Mutating a minibinder against deoxyxylulose-5-phosphate synthase

The target is Streptomyces deoxyxylulose-5-phosphate synthase, possibly just one domain of it: MPPVRFHDPGLICHDFAGSVLVRCPRCDRIAHHERRAPAGPRVICRSCGLCRSPDSRSWPGLWLETRTRHGELWAYNLAHLDLIRRFVAADLRERDPWYEDGRKMTAVGRLPAWIKSAKNRAEVLRAIDRMRASVIAG

The starting design is a 78-residue minibinder: NAMEELFEFFYMEPMHNRYMSSEKREEFHREKEKIREKLNSGEYSDEEAIEELYRLLRKFGFNDYSEDDMYELYERLQ

Structure prediction before any mutation:
């Protein structure tokens, strides 16, 4: 099998912020922060029926987050998490010199060094897969 | 516009919001809103607002973005 190569699509974290998986502030089950809902930003929980504007006193926590012995691993949604997973799992990562300034600001370019390290690959992939499973089960 | 998106970037970014006390989070967002108000009134240029936002991030311990990073992010959000 040829080595799996990752090509950075150039997306920044903000590109994933339109629909964010969050912990419902009322029932603590999975909910959605929808930035561009018709009446303005909303936290929507289908489990308990919550639909309200977010505010800074009750800002909901991310659903996709975990603390490891190295630091925090998080994502806004499954598409964001899948991008991180593809980067971490890849055998070869893009190192094109013309990519230099744009790459440092991308979602994968901003990842901390411990997530990028090949020696941590298995540990990071296990954490990502646990986070993904938490959405599918919920 | 790019400045609105930049203010939203740091409203949603988990590193800036996740583990602060609610009191510190409110203070951060209150100060950020003051910068937005000065931008909207014309007291601040975009550059002045970016620099003030950078100082605010540093004040609250958000050191992941250099001042140059802030300008690059602004350009990307155009």
């Amino acid at each position: 099998m040829p080595p799996v190569r990752f090509h950075d699509p150039g997306l920044i974290c903000h590109d994933f912020a339109g629909s964010v998986l969050v912990r419902c502030p009322r029932c603590d089950r999975i909910a959605h922060h929808e930035r561009r809902a018709p009446a303005g930003p909303r936290v929507i929980c289908r489990s308990c029926g919550l639909c309200r504007s977010p505010d800074s006193r009750s800002w909901p926590g991310l659903w996709l987050e975990t603390r490891t012995r190295h630091g925090e691993l998080w994502a806004y949604n499954l598409a964001h998490l899948d991008l991180i997973r593809r980067f971490v799992a890849a055998d070869l990562r893009e190192r094109d010199p013309w990519y230099e300034d744009g790459r440092k600001m991308t979602a994968v370019g901003r990842l901390p060094a411990w997530i990028k390290s090949a020696k941590n690959r298995a540990e990071v992939l296990r954490a990502i897969d646990r986070m993904r499973a938490s959405v599918i089960a919920g | 516009n790019a400045m609105e998106e930049l203010f939203e970037f740091f409203y949603m970014e988990p590193m800036h919001n996740r583990y602060m006390s609610s009191e510190k989070r409110e203070e951060f967002h209150r100060e950020k809103e003051k910068i937005r108000e000065k931008l909207n009134s014309g007291e601040y240029s975009d550059e002045e607002a970016i620099e003030e936002l950078y100082r605010l991030l540093r004040k609250f311990g958000f050191n992941d973005y250099s001042e140059d990073d802030m300008y690059e992010l602004y350009e990307r959000l155009q």

At the site, the binder's first helix lies against target His14, His33, Arg35 and Trp59. Its second helix reaches target Ser56 and Arg57, and its fourth meets target Met105 and Arg110. All structures and binding effects here are computed, not measured, and may be mistaken. Mutations are always in the binder, and each mutant is compared with the reference, the best design so far.

His16, in the first helix, has no lasting contact with the target. What does His16Phe do?

Result: Computed binding goes up sharply, and this mutant becomes the reference. Phe16 nestles among target Val20, Val22, His33, Trp59, Pro60, Leu62 and Tyr76. This largely hydrophobic pocket probably suits a nonpolar ring better than histidine, whose nitrogens are costly to take out of water.

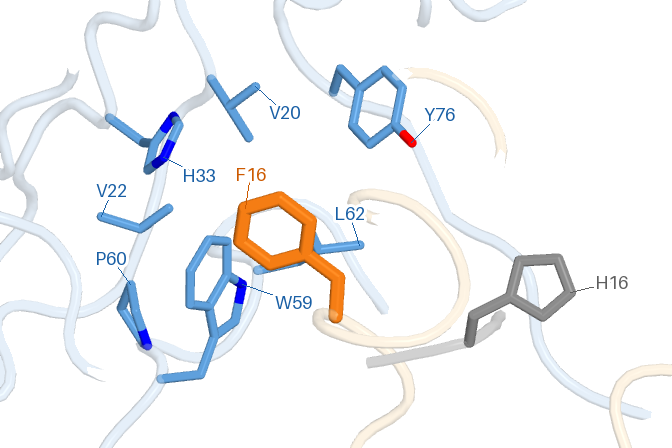
His16Phe among target Val20, Val22, His33, Trp59, Leu62 and Tyr76, with the old side chain gray, the new one orange and the target blue. Here and below, any dashes link polar atoms that lie close in one sampled model; the description keeps to bonds found in a majority of the models.

Next door, Met15 rests on target Ser56 and Trp59. How does Met15Tyr compare?

Result: Predicted binding is reduced, so Met15 stays. Tyr15 finds no stable partner, and binder Phe16 loses target Val20 and Val22. A rigid ring may fit poorly where flexible methionine can adapt.

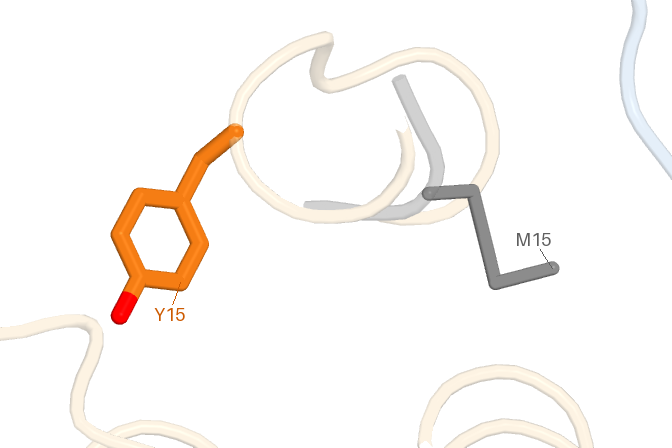
Met15Tyr, with no target residue near enough to draw.

Binder Glu5 hydrogen-bonds to target His14 and forms salt bridges with Arg35 and Arg36, while binder Glu8 grazes target His14 and Arg35. Binder Arg18, in a loop, pairs with target Glu65 and Glu72 but lies near Arg67. What follows from Glu5Trp, Glu8Arg and Arg18Lys together?

Result: The combination is predicted to be strongly deleterious and is dropped. No reliable binding pose emerges. Removing two acids and adding a positive charge beside the target's arginines is a plausible cause, though the mutations cannot be separated.

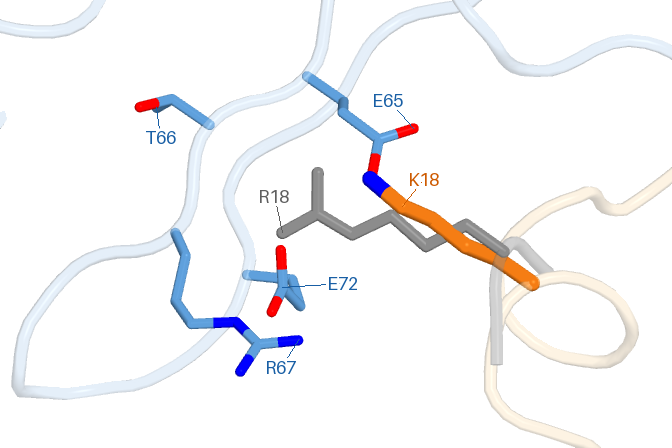
Arg18Lys, with target Glu65, Arg67 and Glu72.

Suppose Arg18, with its salt bridges to target Glu65 and Glu72, changes alone. What does Arg18Trp bring?

Result: Computed binding falls steeply, and the reference stands. Trp18 holds no steady contact, and binder Glu13 and Phe16 lose target Trp74 and Pro60, respectively. The lost charge need not be the cause, since the bulky ring may disturb the loop and the helix before it.

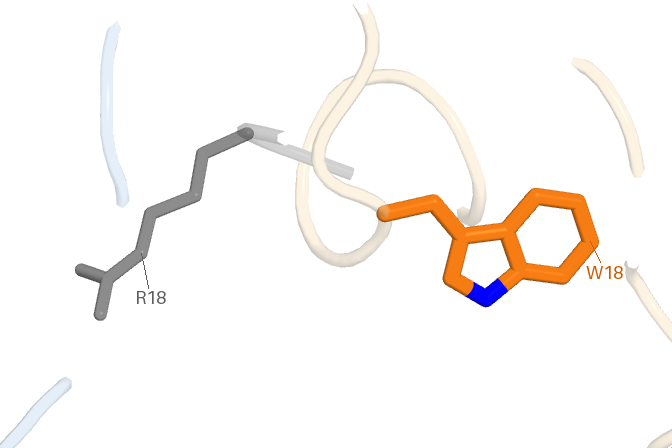
Arg18Trp, with no target residue within drawing range.

Binder Met12 touches target Ala17 and Arg35, and binder Leu73, in the fourth helix, touches target Ile12 and Met105. What about Met12Leu with Leu73Ala?

Result: The pair is predicted to be beneficial, and both mutations enter the reference. Leu12 lies against target Trp59. Ala73 only brushes target Met105, which binder Phe9 and Phe10 now reach. Leucine may suit the indole surface, or alanine may make room for closer packing; neither is tested alone.

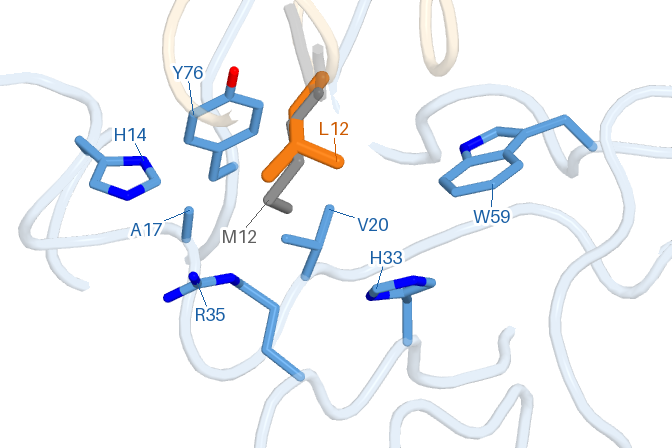
Met12Leu, with target Ala17, His33, Arg35 and Trp59.

Binder Asp69 leans on target Met105, which binder Ala73 scarcely reaches. Where do Asp69Glu and Ala73Leu take us?

Result: This mutant scores far below the reference in predicted binding and is set aside. Glu69 gains a salt bridge to target Arg110, and Leu73 meets target Met105, but the binder shifts and its Phe9 and Phe10 lose that methionine. The added bulk may displace the first helix, although either mutation could be responsible.

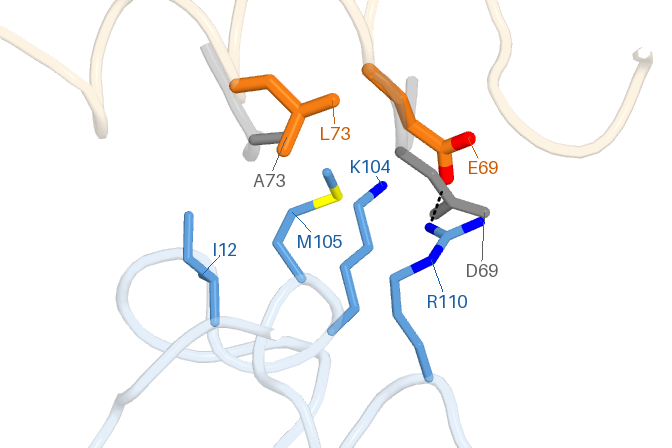
Asp69Glu and Ala73Leu, with target Ile12, Lys104, Met105 and Arg110.

Binder Tyr65, in a loop, lies on target Met105 and hydrogen-bonds to target Arg110. What happens when Tyr65Phe removes its hydroxyl?

Result: The mutation is predicted to destabilize the complex greatly, so tyrosine remains. Phe65 keeps no regular contact, the pose moves, and binder Met15 leaves target Ser56 and Trp59. The hydroxyl's hydrogen bond probably helps hold the whole binder in register.

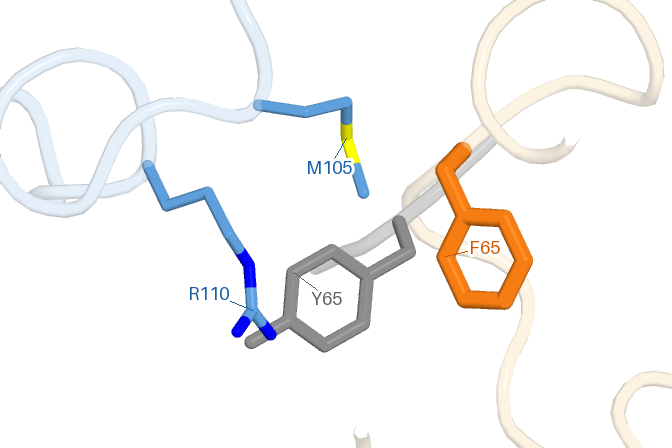
Tyr65Phe, with target Met105 and Arg110.

Binder Glu5 engages target His14 and Arg35, and binder Ser22 skims target Ser56 and Arg57. Binder Glu72 touches target Arg103 and Met105 and hydrogen-bonds to the backbone of Lys104 and Met105. How do Glu5Asp, Ser22Gln and Glu72Gln fare?

Result: Computed binding goes down, and none is kept. Gln22 gains packing on target Arg57 and Ser58 and a hydrogen bond to the Trp59 backbone. However, Asp5 hardly reaches target His14, and Gln72 only grazes target Asp101 and Lys104. The polar contacts lost probably outweigh those gained.

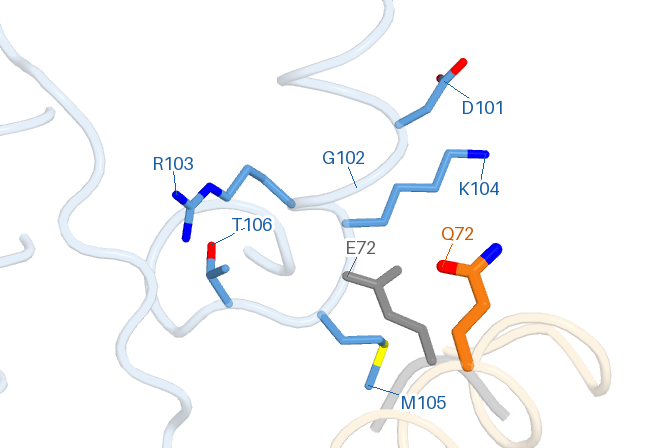
Glu72Gln, with target Asp101, Arg103, Lys104 and Met105.

Take binder Glu5 again, bonded to target His14 and Arg35, and binder Asp69, on target Met105. What is the effect of Glu5Asp with Asp69Glu?

Result: The pair is predicted to be deleterious, leaving the reference as it is. Glu69 touches target Lys104 and Met105, while Asp5 again loses the hydrogen bond and salt bridge. Aspartate, one carbon shorter than glutamate, may lack the reach, though it is never tested alone.

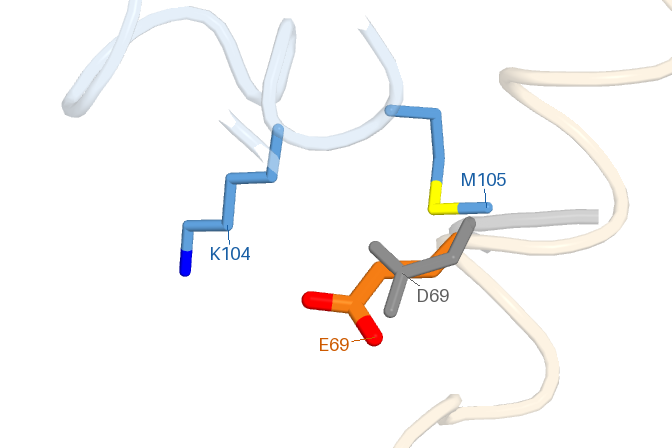
Asp69Glu, with target Lys104 and Met105.

Binder Glu13 lies on target Trp74, with a backbone hydrogen bond to Tyr76. Binder Arg18 now hydrogen-bonds to the backbone of target Leu62, Trp63 and Glu65, close to the like charge of Arg23. Binder Asp69 still touches target Met105. What do Glu13Leu, Arg18Ser and Asp69Glu do together?

Result: Predicted binding is improved, and all three are carried forward. Leu13 packs against target Trp74, Ser18 has no persistent contact, and Glu69 forms a salt bridge with target Arg110. A greasier partner for tryptophan, relief of charge repulsion and the added salt bridge could each contribute. Glu69 has also appeared in two losing mutants, so its own worth is uncertain.

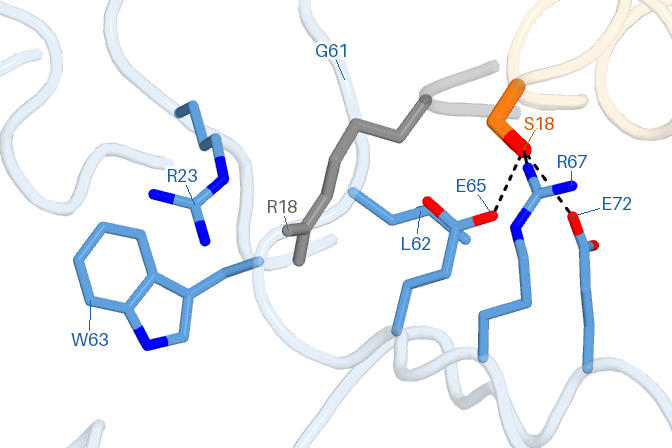
Arg18Ser, with target Arg23, Leu62, Trp63 and Glu65.

Binder Phe16 sits among target Val20, Val22, His33, Trp59, Leu62 and Tyr76. What does Phe16Met make of that pocket?

Result: Computed binding drops heavily, with no dependable pose, and phenylalanine is retained. Hydrophobicity alone seems insufficient: the pocket probably needs the breadth and rigidity of a ring.

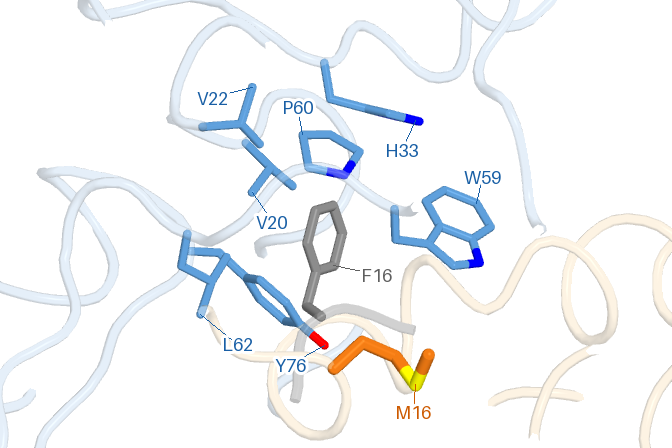
Phe16Met, with target Val20, Val22, His33, Trp59, Leu62 and Tyr76.

Besides Phe16 in its pocket, the binder has Phe9 on target Ile12, Cys13 and His14, and His29 on target Ser56. How about Phe9Trp, Phe16Ile and His29Asn?

Result: Predicted binding is greatly reduced, and the mutant is discarded. It cannot be placed on the target with confidence. Branched isoleucine may be a poor stand-in for the flat ring, but the other two mutations could share the blame.

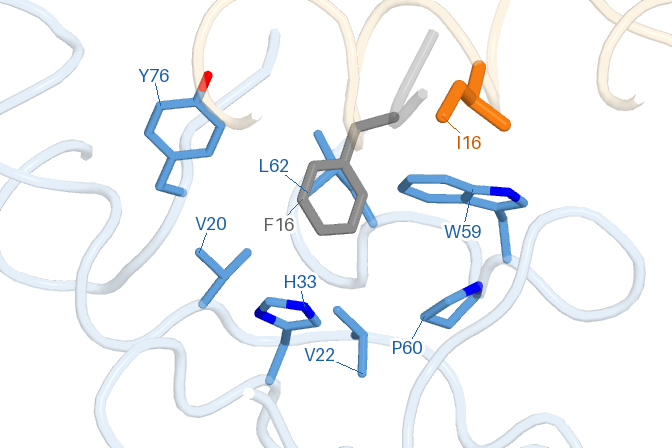
Phe16Ile, with target Val20, Val22, His33, Trp59, Leu62 and Tyr76.

Binder Leu12 touches target Arg35 and Trp59, Phe16 occupies the pocket, and Ser18 has no steady partner. What if Leu12Met, Phe16His and Ser18Arg restore the starting residues?

Result: This reversal is predicted to be highly deleterious and is not adopted. The pose becomes uncertain. Losing Phe16 is the likeliest cause, since the opposite mutation alone gave a large predicted gain.

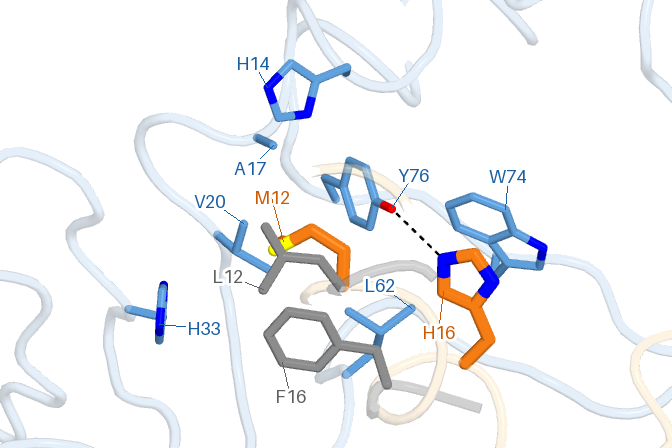
Phe16His and Leu12Met, with target His14, Val20, His33, Leu62 and Tyr76.

Binder Tyr19, in a loop, rests against target Glu72. What does Tyr19His change?

Result: Predicted binding is essentially unchanged, and the reference keeps tyrosine. His19 makes only a glancing contact with target Glu72, which suggests that this packing contributes little.

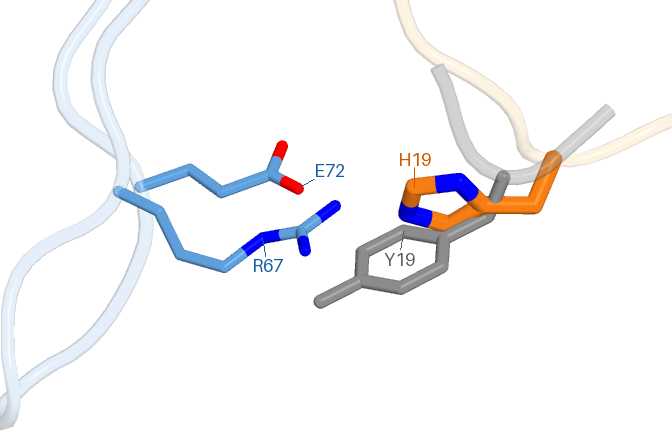
Tyr19His, with target Arg67 and Glu72.

Binder Met15 lies on target Ser56 and Trp59. In the second helix, binder Arg25 touches target Trp59 and binder Glu26 touches target Arg57. What comes of Met15Lys, Arg25Tyr and Glu26Asp?

Result: Computed binding goes down a long way, so all three are rejected. Tyr25 meets target Ser56 and Arg57, and Asp26 forms a salt bridge with that arginine, but Lys15 makes no lasting contact and the binder shifts. Losing the packing of both Met15 and Arg25 on target Trp59 may be what costs most.

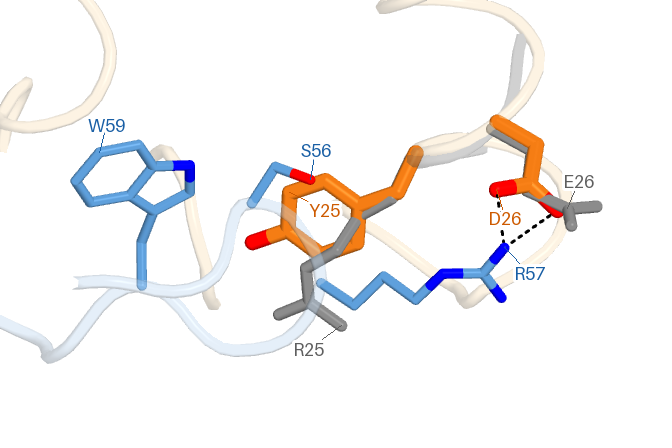
Arg25Tyr and Glu26Asp, with target Ser56, Arg57 and Trp59.

Binder Leu12 lies against both target Arg35 and Trp59. How does Leu12Glu do there?

Result: The mutant scores well below the reference, a large predicted loss, and leucine stays. Glu12 forms a salt bridge with target Arg35 and still touches Trp59, but binder Phe9 loses target Ile12 and binder Arg25 loses target Trp59. The ion pair probably cannot repay the cost of putting a charge in a partly nonpolar spot.

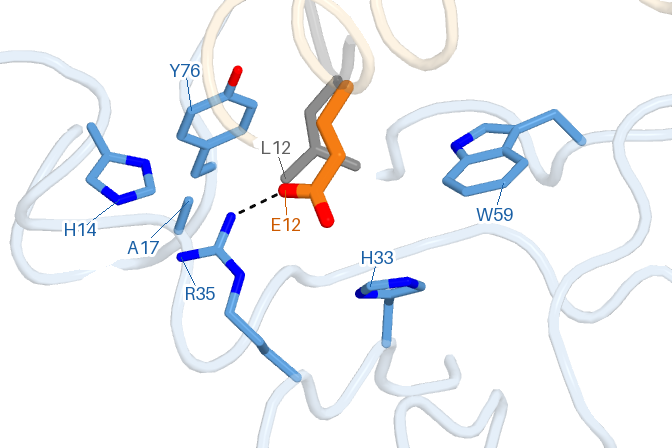
Leu12Glu, with target His33, Arg35, Trp59 and Tyr76.

Binder Phe9 covers target Ile12, Cys13 and His14, while binder Glu69 touches target Met105 and pairs with Arg110. What do we expect from Phe9Met with Glu69Trp?

Result: Together they are predicted to destabilize the complex severely, and neither survives. Met9 keeps only target His14. Trp69 lies on target Met105 and hydrogen-bonds to its backbone, but has no salt bridge, although binder Asp64 gains one with target Arg110. Thinner packing at position 9 or crowding at position 69 could explain the loss.

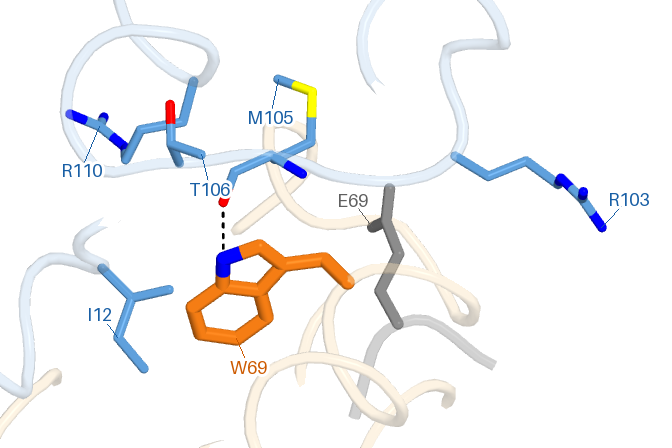
Glu69Trp, with target Ile12, Met105, Thr106 and Arg110.

Binder Tyr11 is another neighbor of target Trp59. What about Tyr11Met?

Result: Predicted binding is much reduced, and tyrosine is kept. Met11 still touches target Trp59, so its own contact does not explain the drop. Binder Leu12 loses target Arg35 and Trp59, and binder Phe9 loses target Cys13, hinting that the aromatic ring helps seat the helix.

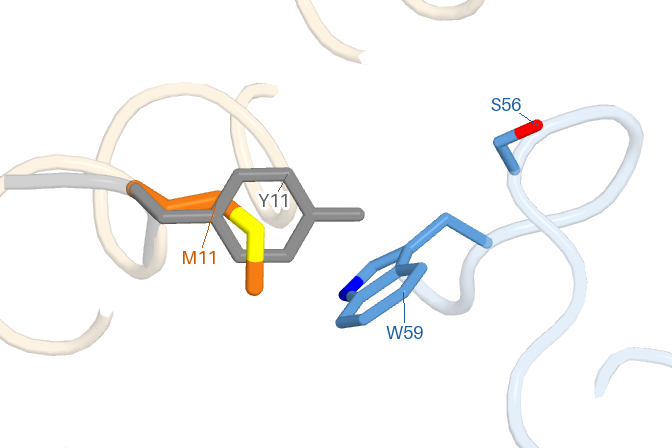
Tyr11Met, with target Ser56 and Trp59.

Binder Glu5 bonds to target His14, Arg35 and Arg36, and binder Glu72 lies on target Met105. What happens with Glu5Pro and Glu72Arg?

Result: Computed binding plunges, no trustworthy pose is found, and the reference holds. Proline removes the acid and may distort the first helix, while arginine brings positive charge toward an already basic stretch of the target. Either could account for the loss.

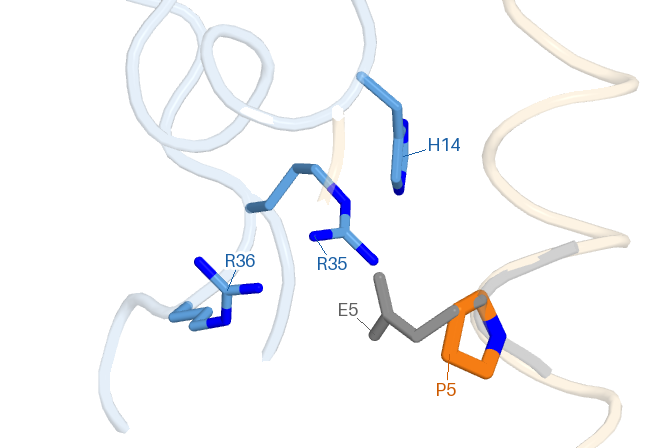
Glu5Pro, with target His14, Arg35 and Arg36.

The best design overall carries Met12Leu, Glu13Leu, His16Phe, Arg18Ser, Asp69Glu and Leu73Ala. Its predicted binding is far above that of the start, and its interface is modelled with confidence.

Its sequence is: NAMEELFEFFYLLPMFNSYMSSEKREEFHREKEKIREKLNSGEYSDEEAIEELYRLLRKFGFNDYSEDEMYEAYERLQ

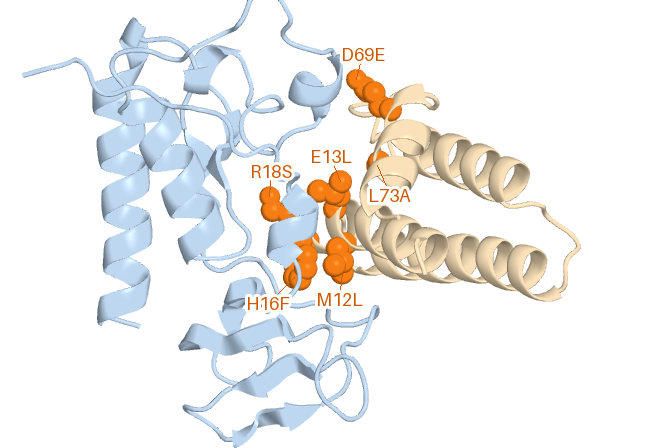
The final complex, with the target pale blue, the binder pale orange and the side chains that differ from the start as orange spheres.

So what does this target want? Above all, the predictions favor phenylalanine at binder position 16, in the pocket formed by target Val20, Val22, His33, Trp59, Leu62 and Tyr76, where histidine and methionine do far worse. Around target Trp59 they favor an aromatic Tyr11, a nonpolar Leu12 and a flexible Met15. Near target Met105 and Arg110, they favor binder Tyr65 with its hydroxyl intact.

On weaker evidence, from combined mutations, they favor a long acid at binder position 5 for target Arg35 and Arg36, Phe9 over target Ile12 and His14, and Leu13 against target Trp74. The same caution applies to small residues at binder positions 18 and 73 and glutamates at 69 and 72, while position 19 accepts either tyrosine or histidine.

The predictions argue against a charge at binder position 12, against tyrosine at 15 or tryptophan at 18, and probably against positive charge facing the target's arginines. They also caution against any new salt bridge that comes at the expense of the first helix's packing.